Substitutions in a nanobody against a secreted bacterial protein

The target is a secreted bacterial protein, or possibly one domain of it. Its site combines a largely nonpolar helix face with strands carrying both nonpolar and polar side chains.

Target sequence: MESLTTRLVVGSKSNMKAGPLLHERHQLSAEAFVELRIWRVPRRVPGSNHDLKYALAYVVGGICVLRYDNEAGKGDHRHVGKSETPYAFTTPAALLADFWKDVDQWKPE

Starting nanobody: EVQLVESGGGLVQPGGSLRLSCAASGFIFEIIAMSWVRQAPGKGLEWVATIDGLGDTTDYVDSVKGRFTISRDNAKKSLYLQMNSLRAEDTAVYYCAKGYGKRYGFPYRGQGTLVTVSS

Structure prediction before any mutation:
């Protein structure tokens, strides 16, 4: 009996189903948490060139100090404090890596 | 529901090699970065290595650079750590950890696998 340990390498043009890819909330300390939401939508997100909608937030002391999102009409953006810059979106894995790198490097003041 | 099961630990002489494995389930493995962390007897957790969800970017604690290699197989939902040129100070319980979290102590980790480096 052969166990199927390598079923399918995904590389087709068929889209993943619309729906959530990630929805997590983590209390990291008494004063800090993250909320991570990524989901696929049926068509391209307005202002982006892809079909993934996301909102990643890092909150410290009740203040959102870091956010990645692609709100309608604005495209892919990264917010650090009050600064807002365009974000070069590629994959959800890269998005999460970039977000957590910012979290790990964040310094108060 | 997140399950992380480490294996491959054992007793090895200094200069030897071991390959650790971690089987993961309960989350979308291929978009989540994975880490190895370790805890030496009587010590706190130490981050060892991280690999991003695609496997394109790796990072290591300085003490293991050039000796340890982190890798993943997304089709098998598996994470690996190849450990070469092992030293006594590498003796620890090694944990597979879901995600990043170096700043916050890696709360999502398995039960660990013991590596003992001793002559």
């Amino acid at each position: 009996m052969e166990s199927l340990t390598t079923r399918l390498v995904v590389g087709s043009k068929s889209n993943m189903k619309a729906g959530p890819l990630l929805h997590e909330r983590h209390q990291l300390s008494a004063e800090a948490f993250v909320e991570l939401r990524i989901w696929r939508v049926p068509r391209r997100v307005p202002g982006s060139n892809h079909d993934l909608k996301y909102a990643l937030a890092y909150v410290v002391g009740g203040i959102c100090v870091l956010r990645y999102d692609n709100e309608a009409g604005k495209g892919d953006h990264r917010h650090v404090g009050k600064s807002e810059t365009p974000y070069a979106f590629t994959t959800p894995a890269a998005l999460l890596a970039d977000f957590w790198k910012d979290v790990d490097q964040w310094k108060p003041e | 529901e997140v399950q992380l099961v480490e294996s491959g630990g054992g007793l090895v002489q200094p200069g030897g090699s071991l390959r650790l494995s971690c089987a993961a389930s309960g989350f979308i493995f291929e978009i989540i970065a994975m880490s190895w962390v370790r805890q030496a007897p009587g010590k706190g957790l130490e981050w060892v290595a991280t690999i991003d969800g695609l496997g394109d970017t790796t990072d290591y604690v300085d003490s293991v650079k050039g000796r340890f290699t982190i890798s993943r197989d997304n089709a098998k939902k598996s994470l690996y750590l190849q450990m070469n040129s092992l030293r006594a100070e590498d003796t620890a319980v090694y944990y597979c950890a879901k995600g990043y979290g170096k700043r916050y102590g890696f709360p999502y980790r398995g039960q660990g696998t013991l590596v003992t480096v001793s002559s």

All structures and outcomes here come from computation, and none has been measured by experiment.

The binder starts with CDR1 against the target's Leu21, Leu22, Pro92 and Leu96, CDR2 against its Thr91, and CDR3 reaching residues that include its Glu24, His26 and Trp100. Each trial modifies the running best, initially the starting design, and substitutions are carried forward only when they improve on it.

Trial 1 puts phenylalanine in place of the binder's Tyr108, a CDR3 residue that rests against the target's His26 and hydrogen-bonds to it. Predicted binding is on par with the running best. Phenylalanine keeps the packing without the hydrogen bond, and the binder's Leu54 loses contact with the target's Thr91. The hydroxyl seems to contribute little, but with no gain, tyrosine stays.

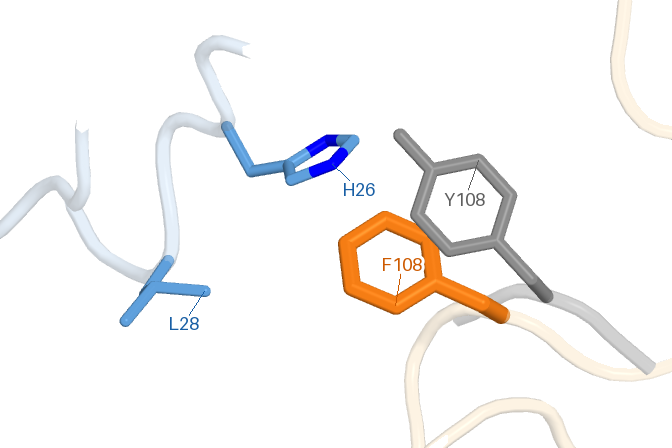
Phenylalanine in place of Tyr108, with the old side chain gray, the new one orange, and the target's His26 and Leu28 blue. Throughout, dashed lines are the polar contacts of just the one model drawn; the text goes by what most predictions agree on, which may be fewer bonds.

Trial 2 puts leucine in place of both Ile28 and Tyr100, and isoleucine in place of Arg103. On the target, these residues respectively touch Leu21, lie against Ala97 and Trp100, and hydrogen-bond to the backbone of Asp104 and Trp106. With these substitutions, the binder is expected to bind less avidly. It cannot be placed reliably on the target. Losing arginine's hydrogen bonds may matter, though the effects cannot be separated.

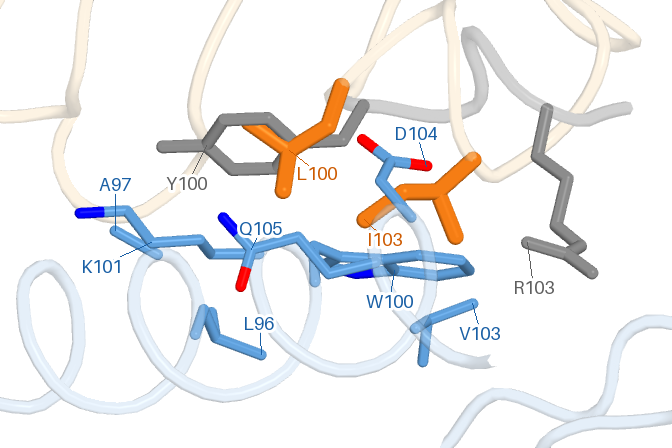
Isoleucine in place of Arg103 and leucine in place of Tyr100, laid onto the earlier pose near the target's Ala97, Trp100 and Asp104.

For trial 3, consider leucine in place of Ile31, which contacts the target's Pro92 and Leu96, and asparagine in place of Lys102, which grazes its Asp104. Relative to the running best, predicted affinity is lowered. No dependable pose emerges, so altered branching in CDR1 and lost charge in CDR3 both remain possible causes.

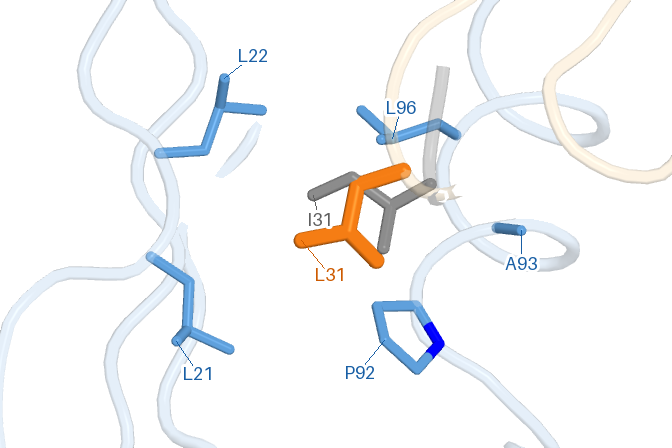
Leucine in place of Ile31, with the target's Leu21, Leu22, Pro92 and Leu96.

Trial 4 puts phenylalanine in place of Gly53, which sits in CDR2 just within reach of the target's Ala93. This variant is predicted to bind more loosely. Its position on the target is uncertain. Plausibly there is no room for a ring so near the helix, or the loop needs glycine's backbone freedom.

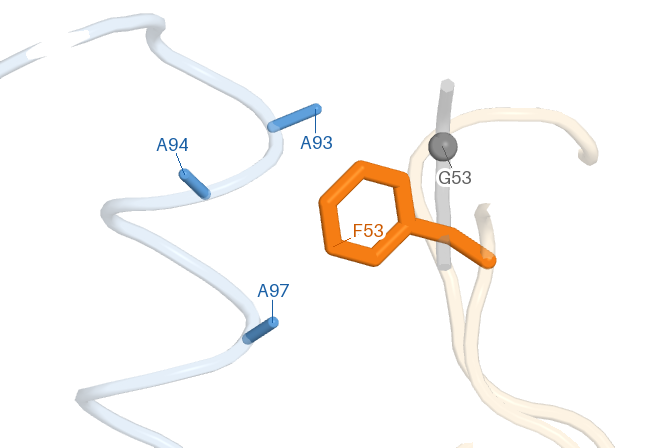
Phenylalanine in place of Gly53, with the target's Ala93, Ala94 and Ala97.

Trial 5 puts threonine in place of Ile28, aspartate in place of Leu54 and proline in place of Tyr100. The old residues lie against the target's Leu21, its Thr91, and its Ala97 and Trp100, respectively. With these substitutions, computed affinity rises greatly, and all three are carried forward. Threonine hydrogen-bonds to the backbone of the target's Leu21, aspartate hydrogen-bonds to its Thr91 and touches its Ala93, and proline nestles against its Leu28 and Trp100. Aspartate may suit the start of the target helix, where negative charge is generally favorable, and proline may stiffen CDR3. No single substitution can be given the credit.

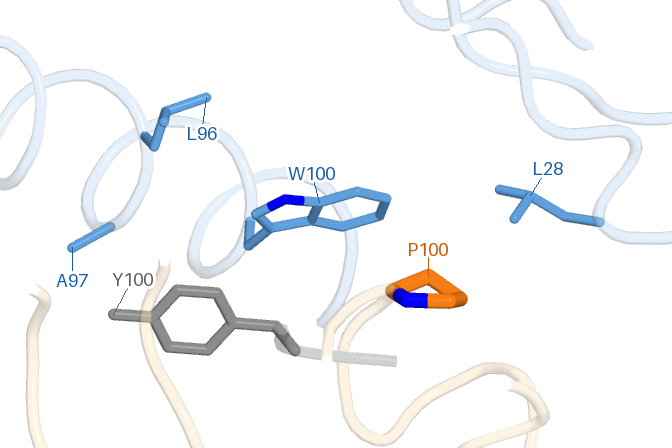
Proline in place of Tyr100, with the target's Leu28, Leu96, Ala97 and Trp100.

Trial 6 puts histidine in place of Lys98, which forms a salt bridge from CDR3 to the target's Glu24. The prediction is a poorer binder than the running best. Histidine offers that glutamate a hydrogen bond instead, and the binder's Asp54 loses its packing against the target's Ala93. A shorter, mostly neutral side chain is probably a weak replacement for a full charge.

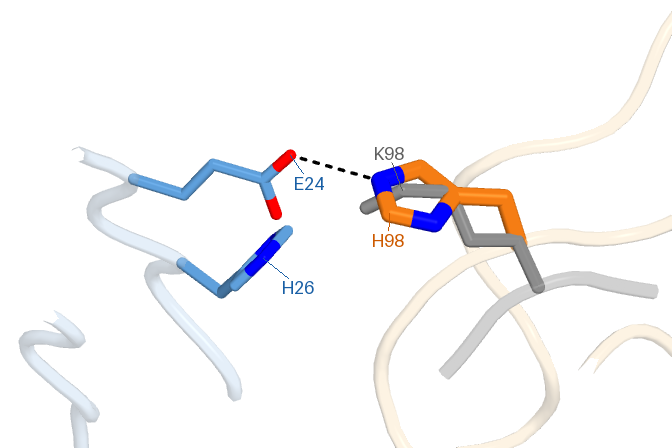
Histidine in place of Lys98, with the target's Glu24 and His26.

Trial 7 puts leucine in place of Ala33, a CDR1 residue with no consistent target contact. With leucine, the binder is expected to bind more avidly, and this becomes the running best. The new side chain reaches the target's Ala97, although the binder's Lys102 loses a backbone hydrogen bond to the target's Asp104. Leucine likely fills nonpolar space that alanine leaves empty.

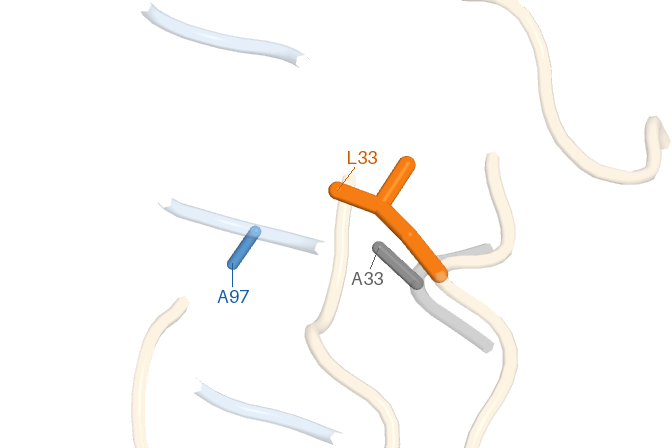
Leucine in place of Ala33, with the target's Ala97.

For trial 8, consider valine in place of Leu33, glycine in place of Lys98 and glutamate in place of Pro100. Their target partners are, in order, Ala97, Glu24, and Leu28 with Trp100. Relative to the running best, modelled affinity is sharply lowered. There is no trustworthy pose to inspect, but removing a salt bridge and bringing charge to a nonpolar patch could both be costly.

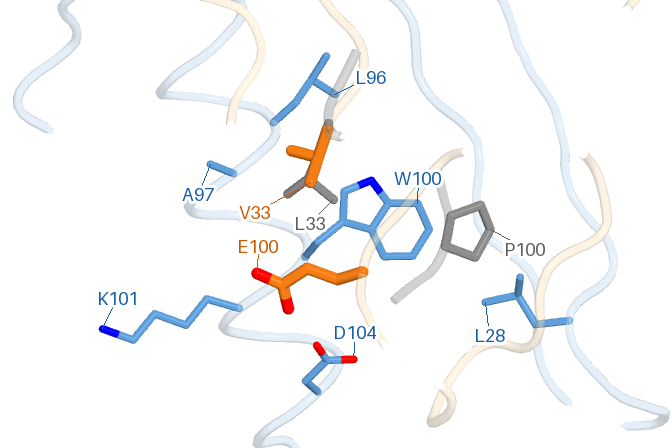
Glutamate in place of Pro100 and valine in place of Leu33, laid onto the earlier pose near the target's Leu28, Ala97 and Trp100.

Trial 9 puts serine in place of Asp54, phenylalanine in place of Lys98 and histidine in place of Gly101. The aspartate engages the target's Thr91 and Ala93, the lysine pairs with its Glu24, and the glycine brushes its Asp104. This variant is predicted to bind far more loosely. The binder shifts, with serine only skimming the target's Ala93, phenylalanine leaning on its His26 and histidine hydrogen-bonding to its Asp104. These and other new contacts apparently cannot make up for the lost interactions with the target's Glu24 and Thr91.

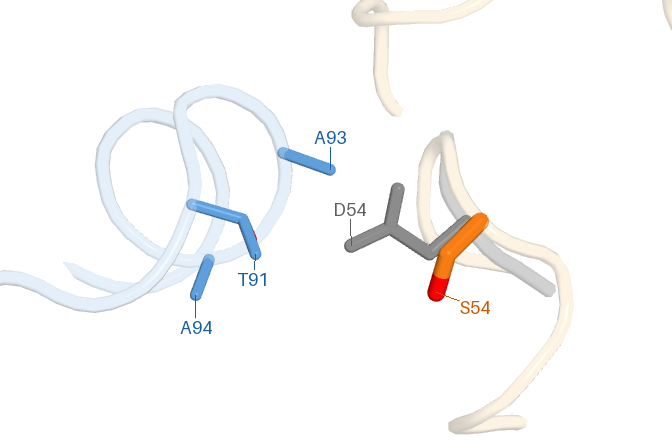
Serine in place of Asp54, with the target's Thr91, Ala93 and Ala94.

Trial 10 puts isoleucine in place of Thr28, which hydrogen-bonds to the backbone of the target's Leu21, and serine in place of Pro107, a CDR3 residue without a stable target contact. With this pair, predicted affinity rises, and both are kept. Isoleucine packs against the target's Leu21, while serine makes no lasting contact. Elsewhere, the binder's Leu33 reaches the target's Leu96, Lys102 gains a salt bridge to the target's Asp104, and Tyr104 meets the target's Trp100. Some contacts go, including hydrogen bonds to the target's Tyr58 and Trp106. The gain could reflect nonpolar packing, a resettled CDR3, or both.

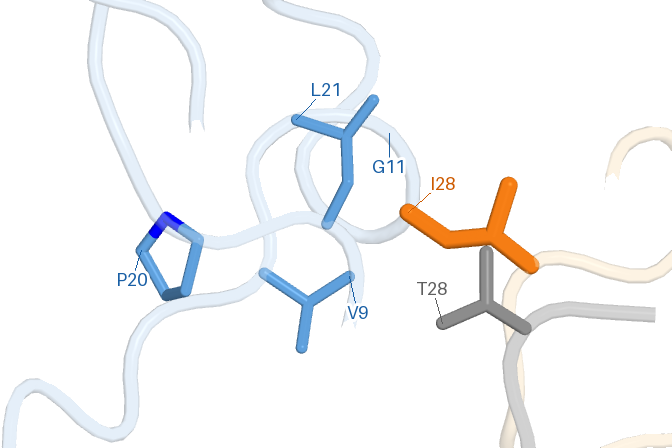
Isoleucine in place of Thr28, with the target's Val9, Gly11, Pro20 and Leu21.

Trial 11 puts tryptophan in place of the binder's Pro100, which rests on the target's Trp100. The result is predicted to be a poorer binder than the running best. The new ring touches the target's Trp100 and Asp104, but the binder's Tyr104 loses its hydrogen bond to the backbone of that aspartate. The added bulk may come at the expense of loop shape.

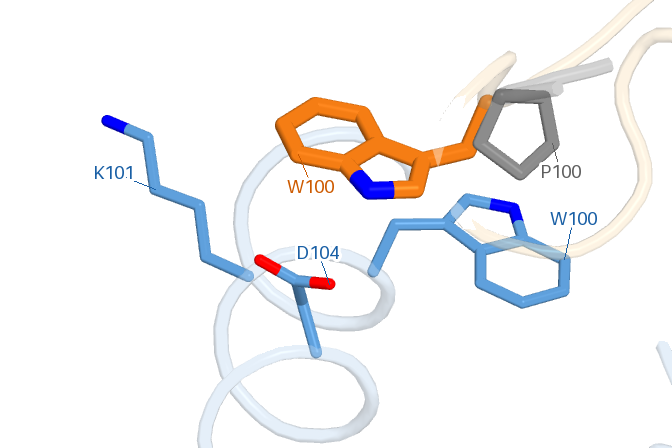
Tryptophan in place of Pro100, with the target's Trp100, Lys101 and Asp104.

Trial 12 puts valine in place of the same Pro100, against the target's Trp100. With valine, the binder is expected to bind much less avidly. The local packing survives, yet the target's Asp104 loses its salt bridge with the binder's Lys102 and its backbone hydrogen bond with the binder's Tyr104. Since small and large replacements both fare worse, proline's backbone constraint probably matters more than its size.

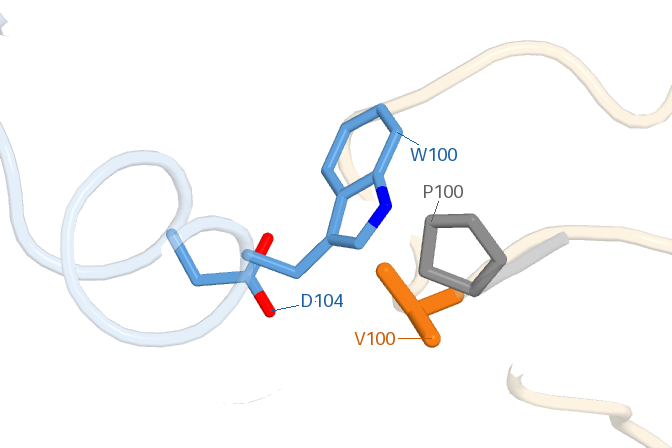
Valine in place of Pro100, with the target's Trp100 and Asp104.

For trial 13, consider phenylalanine in place of Asp52, isoleucine in place of Lys102 and tyrosine in place of Arg103. The aspartate, in CDR2, grazes the target's Ala97. Both basic residues form salt bridges with the target's Asp104, and the arginine also hydrogen-bonds to the nearby target backbone. Relative to the running best, computed affinity is greatly lowered. The pose is unresolved, and the loss of both positive charges is a plausible, unproven cause.

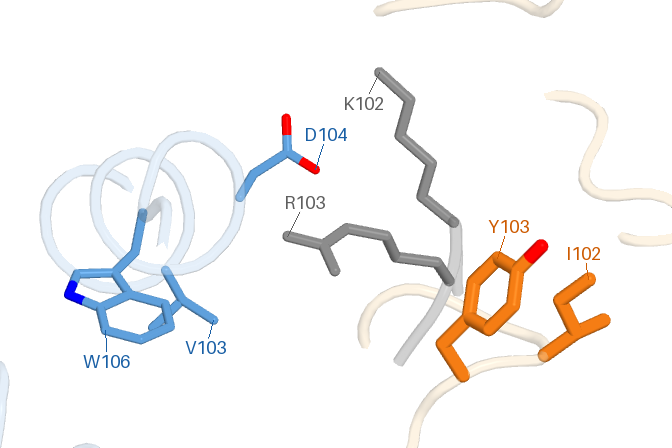
Tyrosine in place of Arg103 and isoleucine in place of Lys102, laid onto the earlier pose near the target's Val103, Asp104 and Trp106.

Trial 14 puts leucine in place of Ile28, asparagine in place of Lys98 and isoleucine in place of Tyr104. The first two positions contact the target's Leu21 and Glu24, while the tyrosine packs among its Leu28, Trp100, Val103 and Asp104, hydrogen-bonding to the latter pair. This variant is predicted to bind much more loosely. In a shifted pose, leucine still meets the target's Leu21, asparagine hydrogen-bonds to its Glu24, and isoleucine finds no steady partner. The binder's Lys102 also loses its salt bridge. The CDR3 losses seem the likeliest explanation.

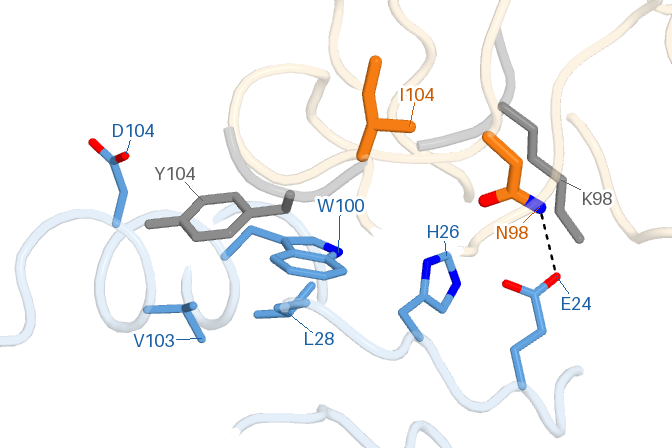
Isoleucine in place of Tyr104 and asparagine in place of Lys98, with the target's Glu24, Leu28, Trp100, Val103 and Asp104.

Trial 15 puts arginine in place of Ile31, which touches the target's Leu21, Pro92 and Leu96, and leucine in place of Ile32, which touches its Leu22. With these substitutions, modelled affinity falls steeply. No reliable arrangement of the complex results. Burying charge in this nonpolar patch is probably unfavorable, though the leucine may contribute too.

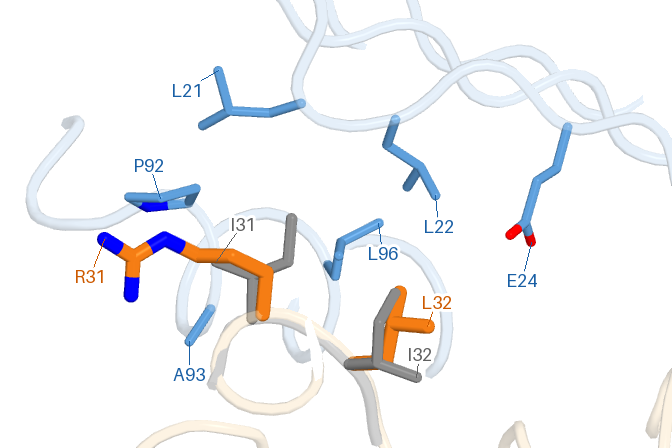
Arginine in place of Ile31 and leucine in place of Ile32, laid onto the earlier pose near the target's Leu21, Leu22, Pro92 and Leu96.

Trial 16 puts leucine in place of Ile31, again amid the target's Leu21, Pro92 and Leu96. The prediction is a binder on par with the running best, so isoleucine stays. Leucine keeps those contacts and adds the target's Leu22, while the binder's Tyr104 loses a hydrogen bond to the target backbone. The patch seems to accept either isomer. This casts suspicion on the Lys102 substitution in trial 3, although the surrounding design differs.

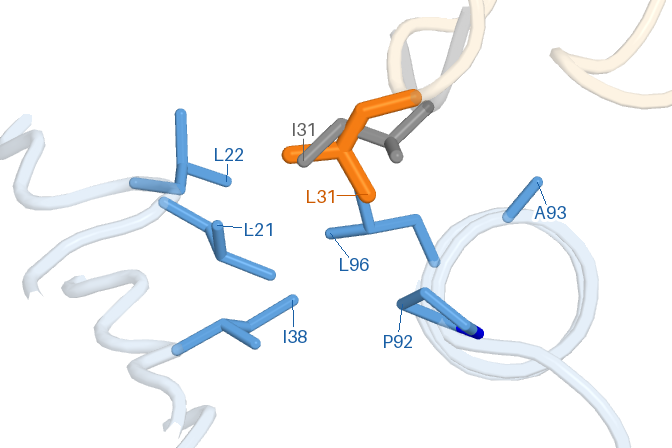
Leucine in place of Ile31, with the target's Leu21, Leu22, Ile38, Pro92 and Leu96.

Trial 17 puts valine in place of Leu33, which now contacts the target's Leu96, Ala97 and Trp100, and phenylalanine in place of Pro100, which shares that tryptophan. With this pair, the binder is expected to bind far less avidly. Both new residues keep those partners, but the binder's Tyr104 loses packing against the target's Trp100 and Asp104, along with a hydrogen bond to the latter's backbone. This fits a role for proline in shaping CDR3, without excluding a cost from valine.

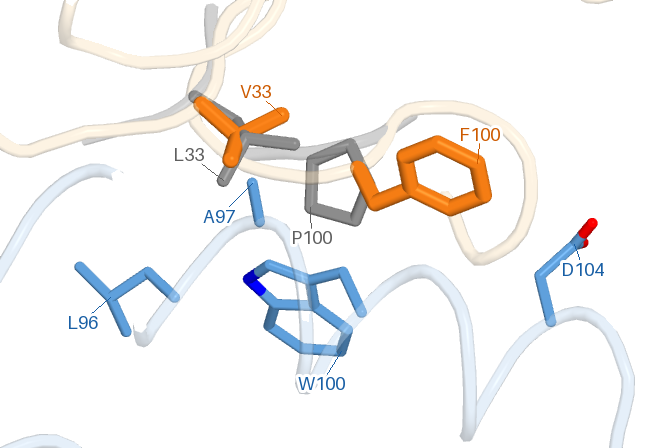
Valine in place of Leu33 and phenylalanine in place of Pro100, with the target's Leu96, Ala97, Trp100 and Asp104.

The overall best is the design from trial 10, predicted to bind far better than the start. It carries leucine in place of Ala33, aspartate in place of Leu54, proline in place of Tyr100 and serine in place of Pro107, with position 28 back at isoleucine.

Final sequence: EVQLVESGGGLVQPGGSLRLSCAASGFIFEIILMSWVRQAPGKGLEWVATIDGDGDTTDYVDSVKGRFTISRDNAKKSLYLQMNSLRAEDTAVYYCAKGPGKRYGFSYRGQGTLVTVSS

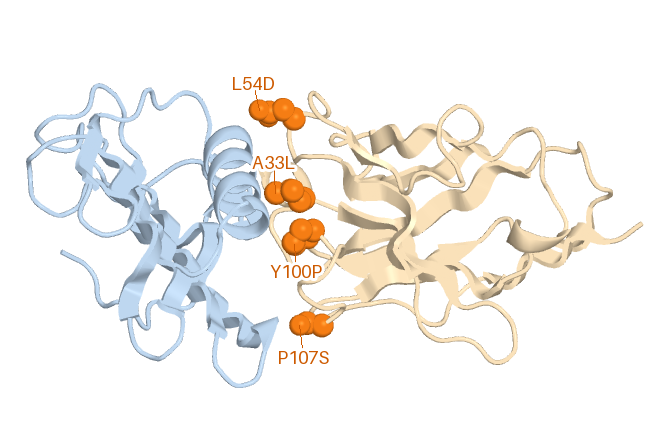
The final complex, with the target pale blue, the binder pale orange and side chains that differ from the start as orange spheres.

Against this target, the predictions favor aliphatic side chains at binder positions 28, 31, 32 and 33, covering the target's Leu21, Leu22 and the helix face from Pro92 to Trp100. Around this patch, the favored binder has Asp54 hydrogen-bonding to the target's Thr91, Lys98 paired with the target's Glu24, and Lys102 and Arg103 paired with the target's Asp104. The binder's Pro100 appears to hold CDR3 so that its Tyr104 can both pack and hydrogen-bond. Single substitutions support Leu33, Lys98 and Pro100 most directly, while the other preferences rest largely on contacts and combined changes.

The predictions disfavor bulk at binder position 53, replacement of Pro100 and loss of the charge at position 98. Less directly, they also argue against bringing charge into the nonpolar patch, or removing the basic and aromatic side chains at binder positions 102 to 104.